Q: Which surface does the binder cover? The target is a zinc-ribbon domain-containing protein from a Candidatus Bathyarchaeota archaeon, possibly just one domain.

Target: MSEKGSYISYQAIIGKQVVDMKGALIGEVGDLAFDFKKPEIILRVKTKTREEVEIPSSDVLSVEDLILLKKEVKLPRVEAEMAPPSTIQLRPPEARVPEPVPTIICPNCGARAPSRAKYCPKCGNKLK

Starting nanobody: EVQLVESGGGLVQAGGSLRLSCAASGFTFGSNPMYWYRQAPGKEREWVAAIYPGGSTKYADSVKGRFTISRDNSKNTVYLQMNSLKPEDTAVYYCNVLLFFIGSGPQQYWGQGTQVTVSS

Predicted starting complex, target first:
């Protein structure tokens, strides 16, 4: 009796993210290929820079949500220093448009509303 | 358990044809690529052909145009039709699949092989 749930189909392998032994994200699987000289099946992994890295299936340690490799993979020279880590920090909360706020106070509930508002945003009372 | 069993090999004259079969069990056959490899005496095993879910196929240059891989999902069987055989096609032919088991590494499975001998 076959156990369908004990392995992952070819279609489910395509697109999985591949992470090396040190936790570095290498890319995602684009295809399974084969070595013409050795009886070995190769993962073709597409990196973020659209390069393709070939990883022998023997280098795969395990597969779950991600594919974990047995070793570190050194990517080819990457010219990614032009994108600094952004960040965001995020301007958190005030990330909304800064409001130079002429506001009025709702006479019904006391909430502040923009002075142009027709209705209180909290209680719905008509302001104009 | 995963099993692959090849059959259909034999002795044939150059220019002849053979059809190999590989009966598969123990996995979801139609969702995985299937492969044929061969190993000539004294040489390393080499890839011959592949068939993917959805039906696309690929071939080694040395057999392109002469060999055709196909599959019948209702019989869990992959085939290799070999035409215009040459003495250099003499080898043991192996069927192969790679499965990725959840929570562990991938496992390659091979059949026991079927001998093809092409006499000149």
């Amino acid at each position: 009796m076959s156990e369908k749930g004990s392995y992952i189909s070819y279609q489910a392998i395509i697109g999985k993210q591949v992470v090396d032994m040190k936790g570095a994200l290498i890319g995602e699987v684009g295809d399974l290929a084969f070595d013409f000289k050795k009886p070995e099946i190769i993962l073709r992994v597409k990196t973020k820079t659209r390069e393709e890295v070939e990883i022998p299936s023997s280098d795969v340690l395990s597969v779950e949500d991600l594919i974990l490799l047995k070793k570190e993979v050194k990517l080819p020279r990457v010219e990614a220093e032009m994108a600094p880590p952004s960040t965001i920090q995020l301007r958190p909360p005030e990330a909304r448009v800064p409001e130079p706020v002429p506001t009025i106070i709702c006479p019904n509930c006391g909430a502040r509303a923009p002075s142009r508002a027709k209705y209180c945003p909290k209680c719905g009372n008509k302001l104009k | 358990e995963v099993q692959l069993v090849e059959s259909g090999g034999g002795l044939v004259q150059a220019g002849g044809s053979l059809r190999l079969s590989c009966a598969a069990s123990g996995f979801t056959f139609g969702s995985n690529p299937m492969y044929w490899y061969r190993q000539a005496p004294g040489k390393e095993r080499e890839w011959v052909a592949a068939i993917y879910p959805g039906g696309s196929t690929k071939y080694a240059d040395s057999v392109k145009g002469r060999f055709t891989i196909s599959r019948d999902n209702s019989k869990n069987t992959v085939y290799l039709q070999m035409n215009s055989l040459k003495p250099e096609d003499t080898a043991v032919y192996y069927c192969n699949v790679l499965l990725f088991f959840i929570g562990s590494g991938p496992q390659q499975y091979w059949g026991q092989g079927t001998q093809v001998t092409v006499s000149s």

A: It covers the target's Ser6 to Tyr10 segment, a hydrophobic patch around Phe34, Pro39 and Ile41, and the stretch from Ser57 to Val63. Numbering is sequential along each chain, not by an antibody scheme. All structures and effects here are computed predictions, and real binding may differ.

Q: What do p.Lys58Arg and p.Gly105Leu do? Binder Lys58 rests on target Phe34, and Gly105 forms a backbone hydrogen bond with target Leu61.

A: They are predicted to diminish binding relative to the start. No reliable pose emerges, so the cause is unclear.

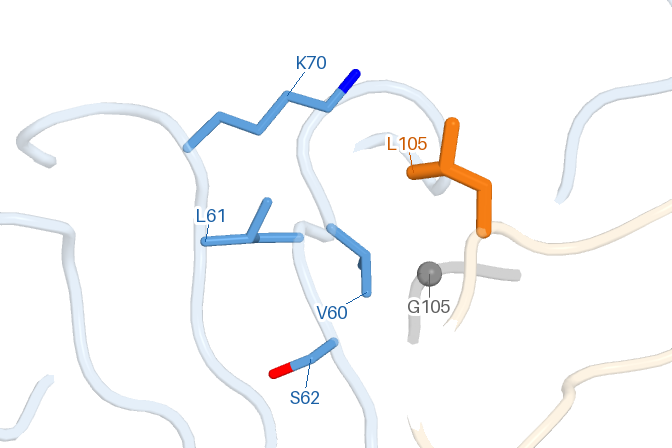
The p.Gly105Leu site near target Leu61 and Ser62, with the old side chain gray, the new one orange and target residues blue. These views use one predicted model apiece and draw its polar contacts as dashes; some don't hold up in repeat predictions, and the text doesn't count them.

Q: And p.Tyr52Pro with p.Ile102Arg? Tyr52 touches target Tyr10 and hydrogen-bonds to Leu32's backbone; Ile102 lies along target Ser6 to Ile8.

A: This variant is predicted to boost binding and becomes the running best. The pose shifts, and Pro52 meets target Phe36. Arg102 keeps a backbone bond to target Ser6 and forms salt bridges with Glu64 and Asp65. Complementary charge may help, despite target Lys16 nearby, but neither mutation is isolated.

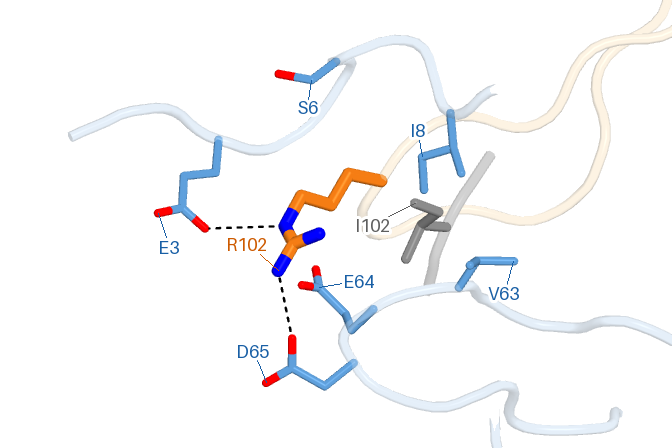
The p.Ile102Arg site with target Ser6, Ile8, Glu64 and Asp65, the old binder overlaid on the new pose.

Q: What about p.Leu98Ile and p.Gly105Asp? Leu98 sits against target Pro39, Glu40 and Ile41, while Gly105 bonds to target Leu61.

A: The pair is predicted to destabilize the complex. Both positions keep those contacts, and Asp105 adds a salt bridge to target Lys70. However, binder Phe100 trades target Val63 for Leu43, and binder Leu99 leaves target Tyr7, so CDR3 may sit less well.

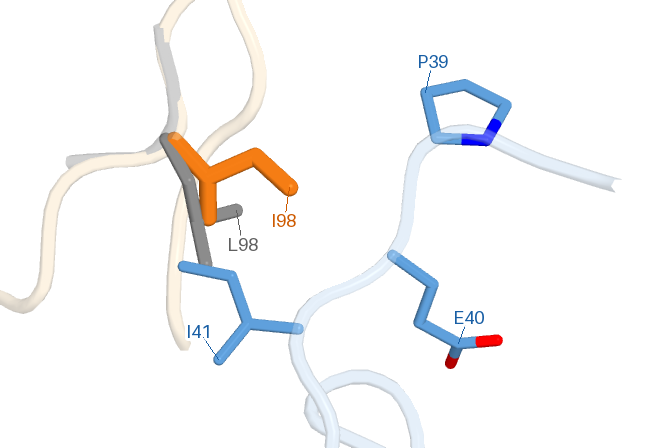
The p.Leu98Ile site with target Pro39, Glu40 and Ile41, the old binder overlaid on the new pose.

Q: How do p.Gly54Arg and p.Ser104Thr fare? Gly54 has no lasting partner; Ser104 bonds backbone to backbone with target Val63.

A: Together they are predicted to diminish binding. Arg54 finds no steady partner either, and Thr104 loses the bond, only grazing target Leu61. Threonine's branched side chain may disturb the backbone pairing.

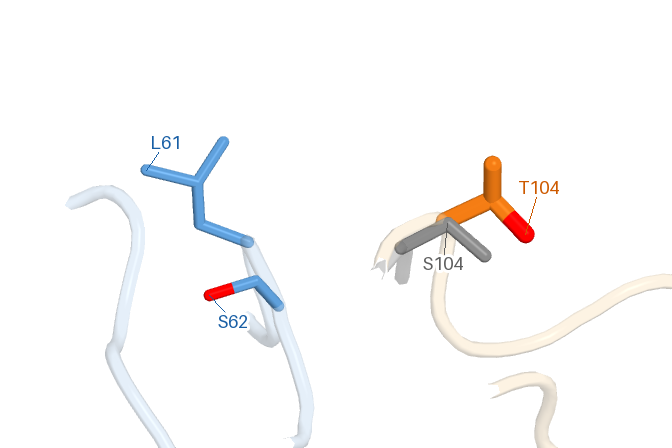
The p.Ser104Thr site beside target Leu61 and Ser62.

Q: Take p.Ala50Trp with p.Gly103Glu. Ala50 touches target Phe36, and Gly103's backbone bonds to target Val63 and Glu64.

A: The changes are predicted to destabilize the complex. Trp50 reaches target Phe34 as well, but Glu103 loses those bonds, and binder Ser104 lets go of target Val63. The loop may need glycine's flexibility here.

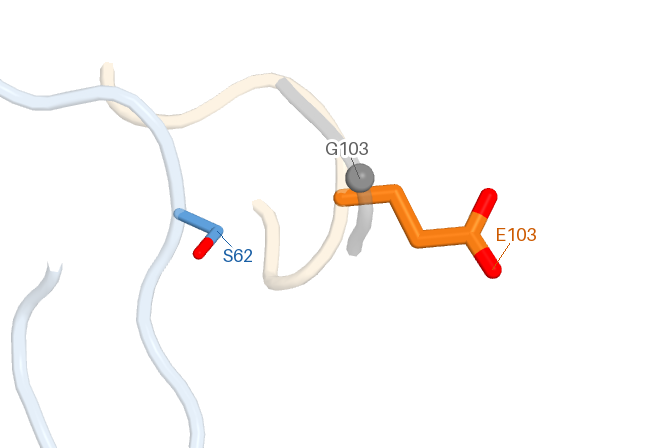
The p.Gly103Glu site near target Ser62, the old binder overlaid on the new pose.

Q: What happens with p.Ser31Tyr and p.Leu98Trp? Ser31 brushes target Tyr10 and Gln11; Leu98 covers target Pro39 to Ile41.

A: This combination is predicted to diminish binding. Its placement is uncertain, though tryptophan could be too large for leucine's space.

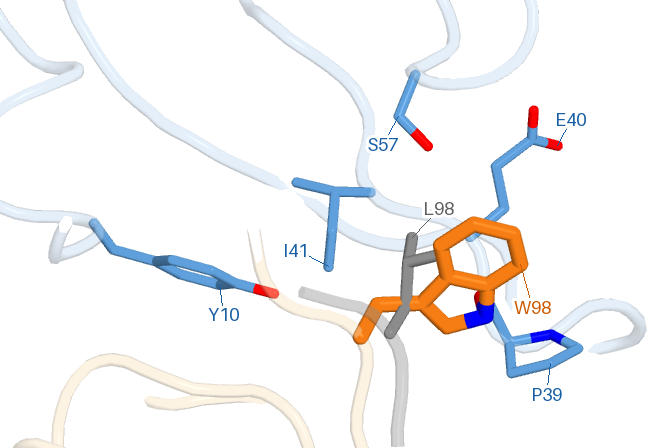
The p.Leu98Trp site among target Tyr10, Pro39, Glu40 and Ile41.

Q: And p.Thr28Leu with p.Pro106Leu? Thr28 contacts target Tyr7, and Pro106 contacts target Ser57 and Val60.

A: They are predicted to destabilize the complex greatly. Without a trustworthy pose, contacts cannot explain why.

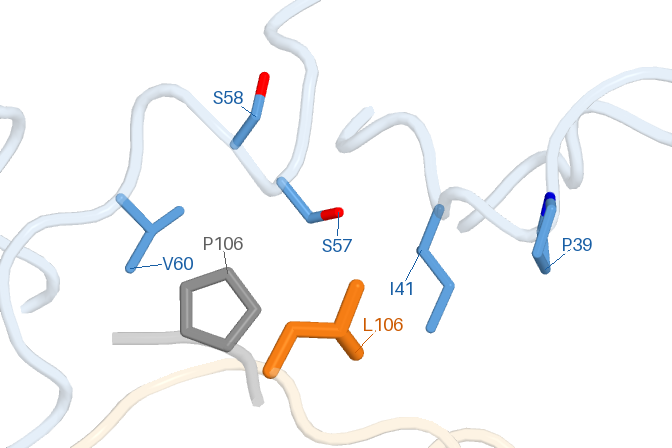
The p.Pro106Leu site near target Ser57, Ser58 and Val60.

Q: What of p.Ser56Lys and p.Gly105Phe? Ser56 skims target Phe36, and Gly105 pairs with target Leu61.

A: These are predicted to diminish binding. Lys56 has no steady contact, Phe105 merely keeps the backbone bond, and binder Phe100 loses target Val63. Every replacement of Gly105 belongs to a poorer variant, suggesting glycine suits this spot, though each has a companion mutation.

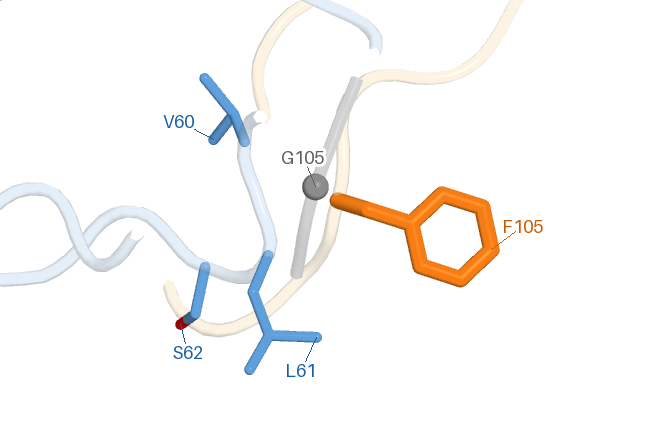
The p.Gly105Phe site beside target Val60, Leu61 and Ser62.

Q: How about p.Ser56Ile and p.Pro106Val? Again, Ser56 skims target Phe36, while Pro106 rests on target Ser57 and Val60.

A: This variant is predicted to boost binding substantially and becomes the running best. Ile56 has no steady partner and Val106 retains only target Ser57, but the pose shifts. Binder Pro33 moves from target Phe34 to Tyr10 and Leu90, and binder Tyr37 hydrogen-bonds to target Phe36's backbone. The benefit probably comes from this reseating.

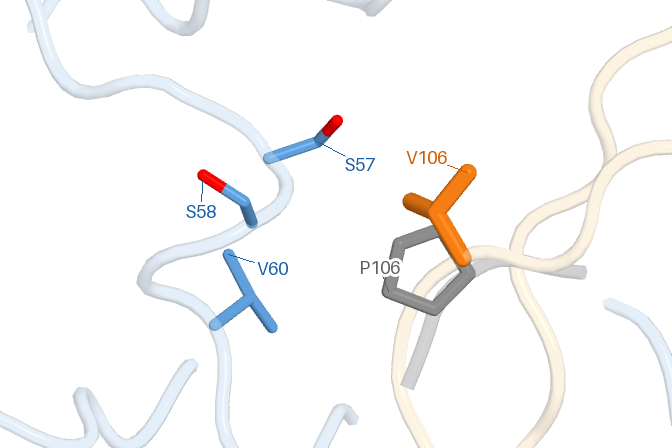
The p.Pro106Val site near target Ser57, Ser58 and Val60.

Q: What follows from p.Tyr35Met and p.Phe100Leu? Tyr35 touches target Phe34 and Leu90; Phe100 nestles among target Tyr10, Ile13, Ile41 and Leu43.

A: The pair is predicted to destabilize the complex severely. No dependable pose is found. Leucine may underfill the hydrophobic pocket, but two aromatic rings disappear at once.

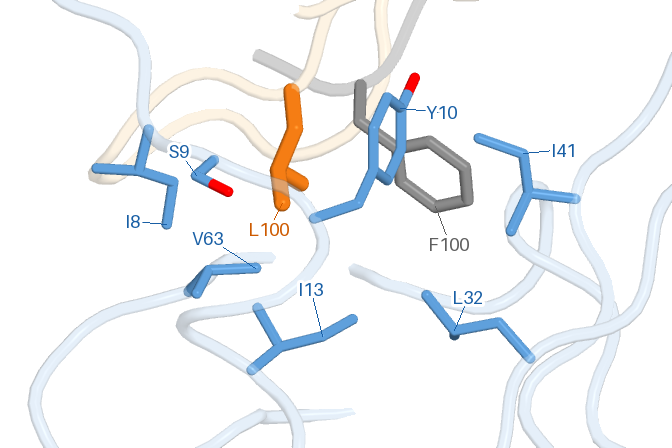
The p.Phe100Leu site among target Ile8, Tyr10, Ile13 and Ile41.

Q: And p.Ser31Gly with p.Pro52Val? Ser31 lies against target Ser9, and Pro52 against target Leu90.

A: They are predicted to diminish binding. Gly31 only brushes target Tyr10, and Val52 turns to target Phe34 and Phe36. Binder Pro33 leaves target Leu90, and binder Tyr37 loses its bond to target Phe36, which may undo the favorable seating.

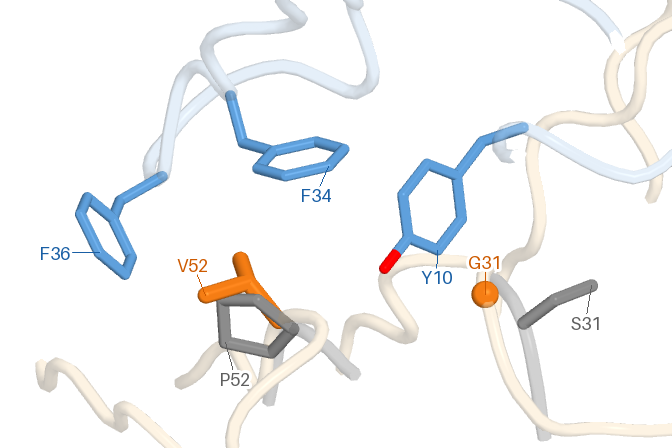
The p.Pro52Val and p.Ser31Gly sites with target Tyr10, Phe34 and Phe36, the old binder overlaid on the new pose.

Q: Consider p.Phe27Leu and p.Tyr35Val. Phe27 touches target Tyr7, while Tyr35 touches target Phe34 and Leu90.

A: Binding is predicted to stay about the same, so the running best stands. Leu27 loses its contact, but Val35 meets target Phe34 and Phe36, and binder Ala50 and Lys58 also reach Phe36. Gains may offset losses, and neither ring appears essential.

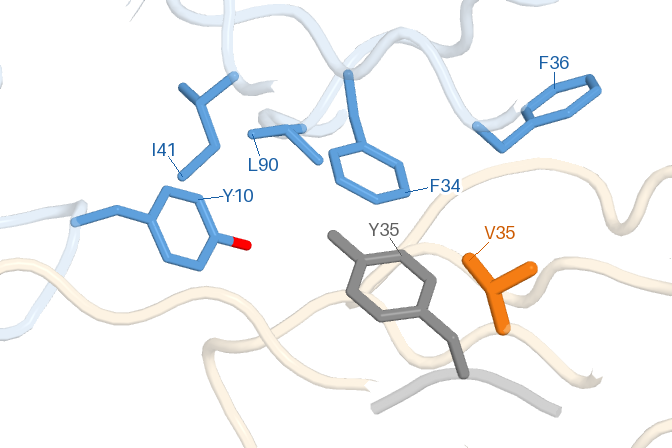
The p.Tyr35Val site with target Phe34, Phe36 and Leu90.

Q: What about p.Thr28Leu with p.Arg102Lys? Thr28 now just grazes target Tyr7. Arg102 has a backbone bond to target Ser6 and a salt bridge with Glu64.

A: This variant is predicted to diminish binding sharply. Leu28 still grazes Tyr7, while Lys102 touches target Ile8 and Glu64 without either bond. Positive charge alone may not suffice, although Leu28 appears in another poor variant and could be responsible.

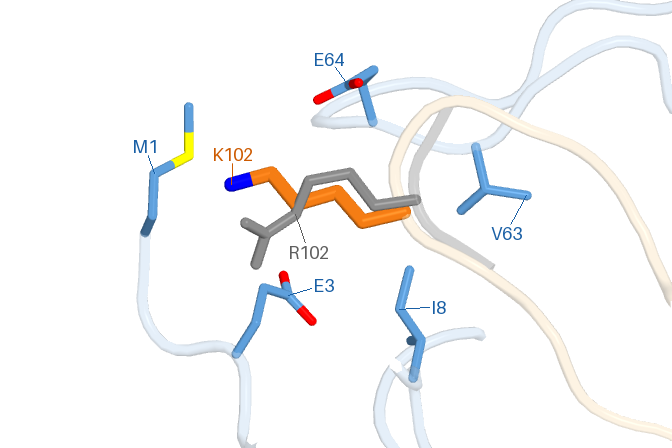
The p.Arg102Lys site with target Ile8 and Glu64, the old binder overlaid on the new pose.

Q: And p.Thr28Trp with p.Phe101His? Thr28 is close to target Tyr7, and Phe101 lies on target Ser6 and Tyr7.

A: They are predicted to destabilize the complex markedly. His101 keeps those partners and Trp28 spreads over target Tyr7 to Ser9, but the pose shifts, losing contacts with target Ile88 and Leu90. Bulk at position 28 may displace the binder.

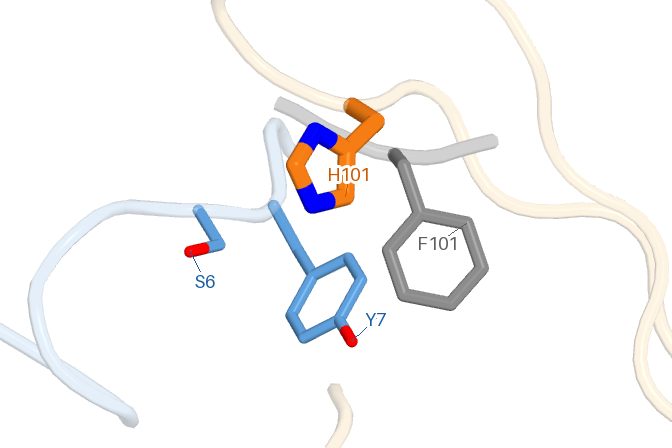
The p.Phe101His site beside target Ser6 and Tyr7.

Q: How do p.Met34Phe and p.Pro52Phe fare? Binder Met34 has no regular target contact, and Pro52 touches target Leu90.

A: These mutations are predicted to diminish binding greatly. The pose is unreliable; crowding at the interface or within the nanobody is only a guess.

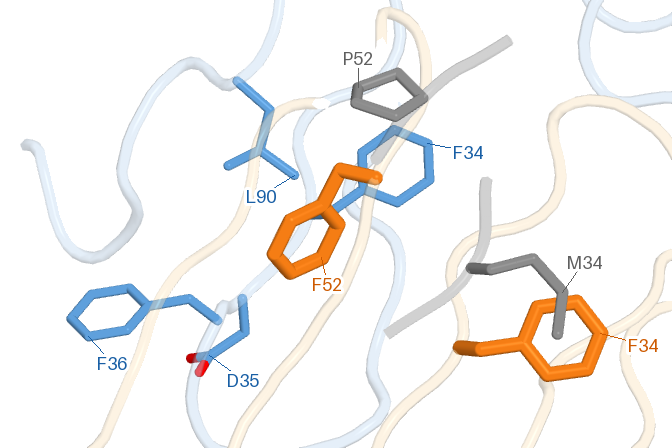
The p.Pro52Phe and p.Met34Phe sites with target Phe34, Phe36 and Leu90.

Q: What do p.Lys58Glu and p.Phe101Ile do? Lys58 now contacts target Ile88; Phe101 covers target Ser6 and Tyr7.

A: The variant is predicted to stabilize the complex considerably and becomes the running best. Glu58 stays on Ile88 and Ile101 on Tyr7, while binder Arg102 loses its salt bridge to target Glu64. The contacts do not explain the gain, but that bridge seems dispensable.

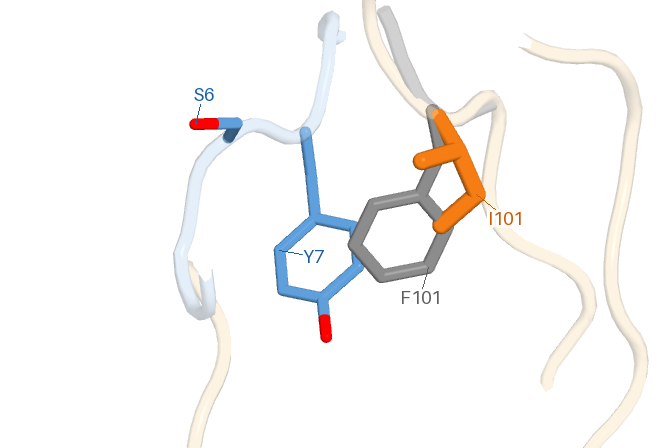
The p.Phe101Ile site beside target Ser6 and Tyr7.

Q: And p.Ser31Gly with p.Ile56Leu? Ser31 touches target Ser9, and Ile56 now reaches target Pro92.

A: Binding is predicted to remain essentially unchanged, so neither mutation is kept. Gly31 skims target Ser9 and Tyr10, and Leu56 has no steady partner. Both original contacts are probably peripheral.

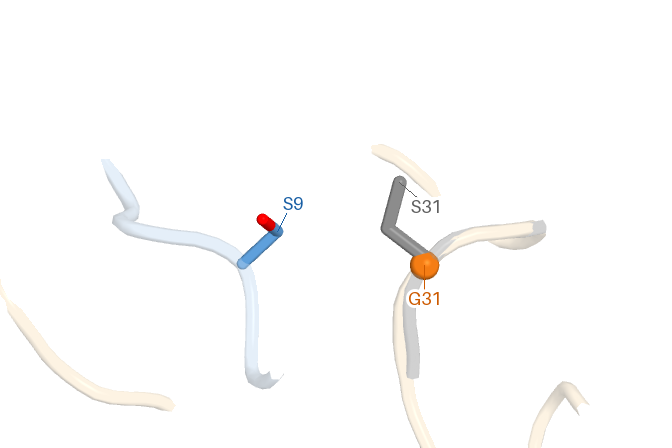
The p.Ser31Gly site beside target Ser9.

Q: Which design comes out best overall?

A: The one carrying p.Tyr52Pro, p.Ser56Ile, p.Lys58Glu, p.Phe101Ile, p.Ile102Arg and p.Pro106Val. It has a confidently modelled interface and is predicted to bind far better than the start.

Final nanobody: EVQLVESGGGLVQAGGSLRLSCAASGFTFGSNPMYWYRQAPGKEREWVAAIPPGGITEYADSVKGRFTISRDNSKNTVYLQMNSLKPEDTAVYYCNVLLFIRGSGVQQYWGQGTQVTVSS

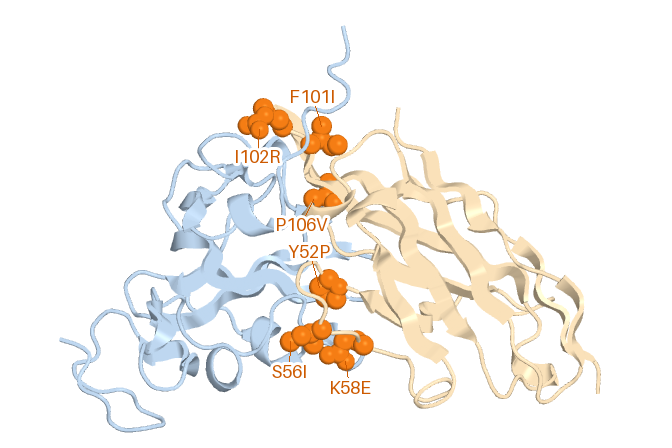
The final complex, with the target pale blue, the binder pale orange and changed side chains as orange spheres.

Q: What does this target want from a binder?

A: The predictions favor a CDR3 that pairs backbones with the target: Phe100 with target Ile8, Arg102 with target Ser6, and small Gly103 and Ser104 with target Val63. Hydrophobic Leu98 and Phe100 cover the area around target Ile41, while Leu99 and Ile101 rest on target Tyr7.

Elsewhere, they favor compact Pro33 and Pro52 against target Leu90, Val106 against target Ser57, and Glu58 beside target Ile88. Aromatic framework residues Tyr37, Trp47 and Trp110 cover target Phe36 and Pro39.

They disfavor large side chains at binder positions 28, 52 and 98, a smaller one at 100, and replacing Gly103, Ser104 or Gly105. Because mutations come in pairs, each preference is an inference, and an added contact or salt bridge alone does not ensure better predicted binding.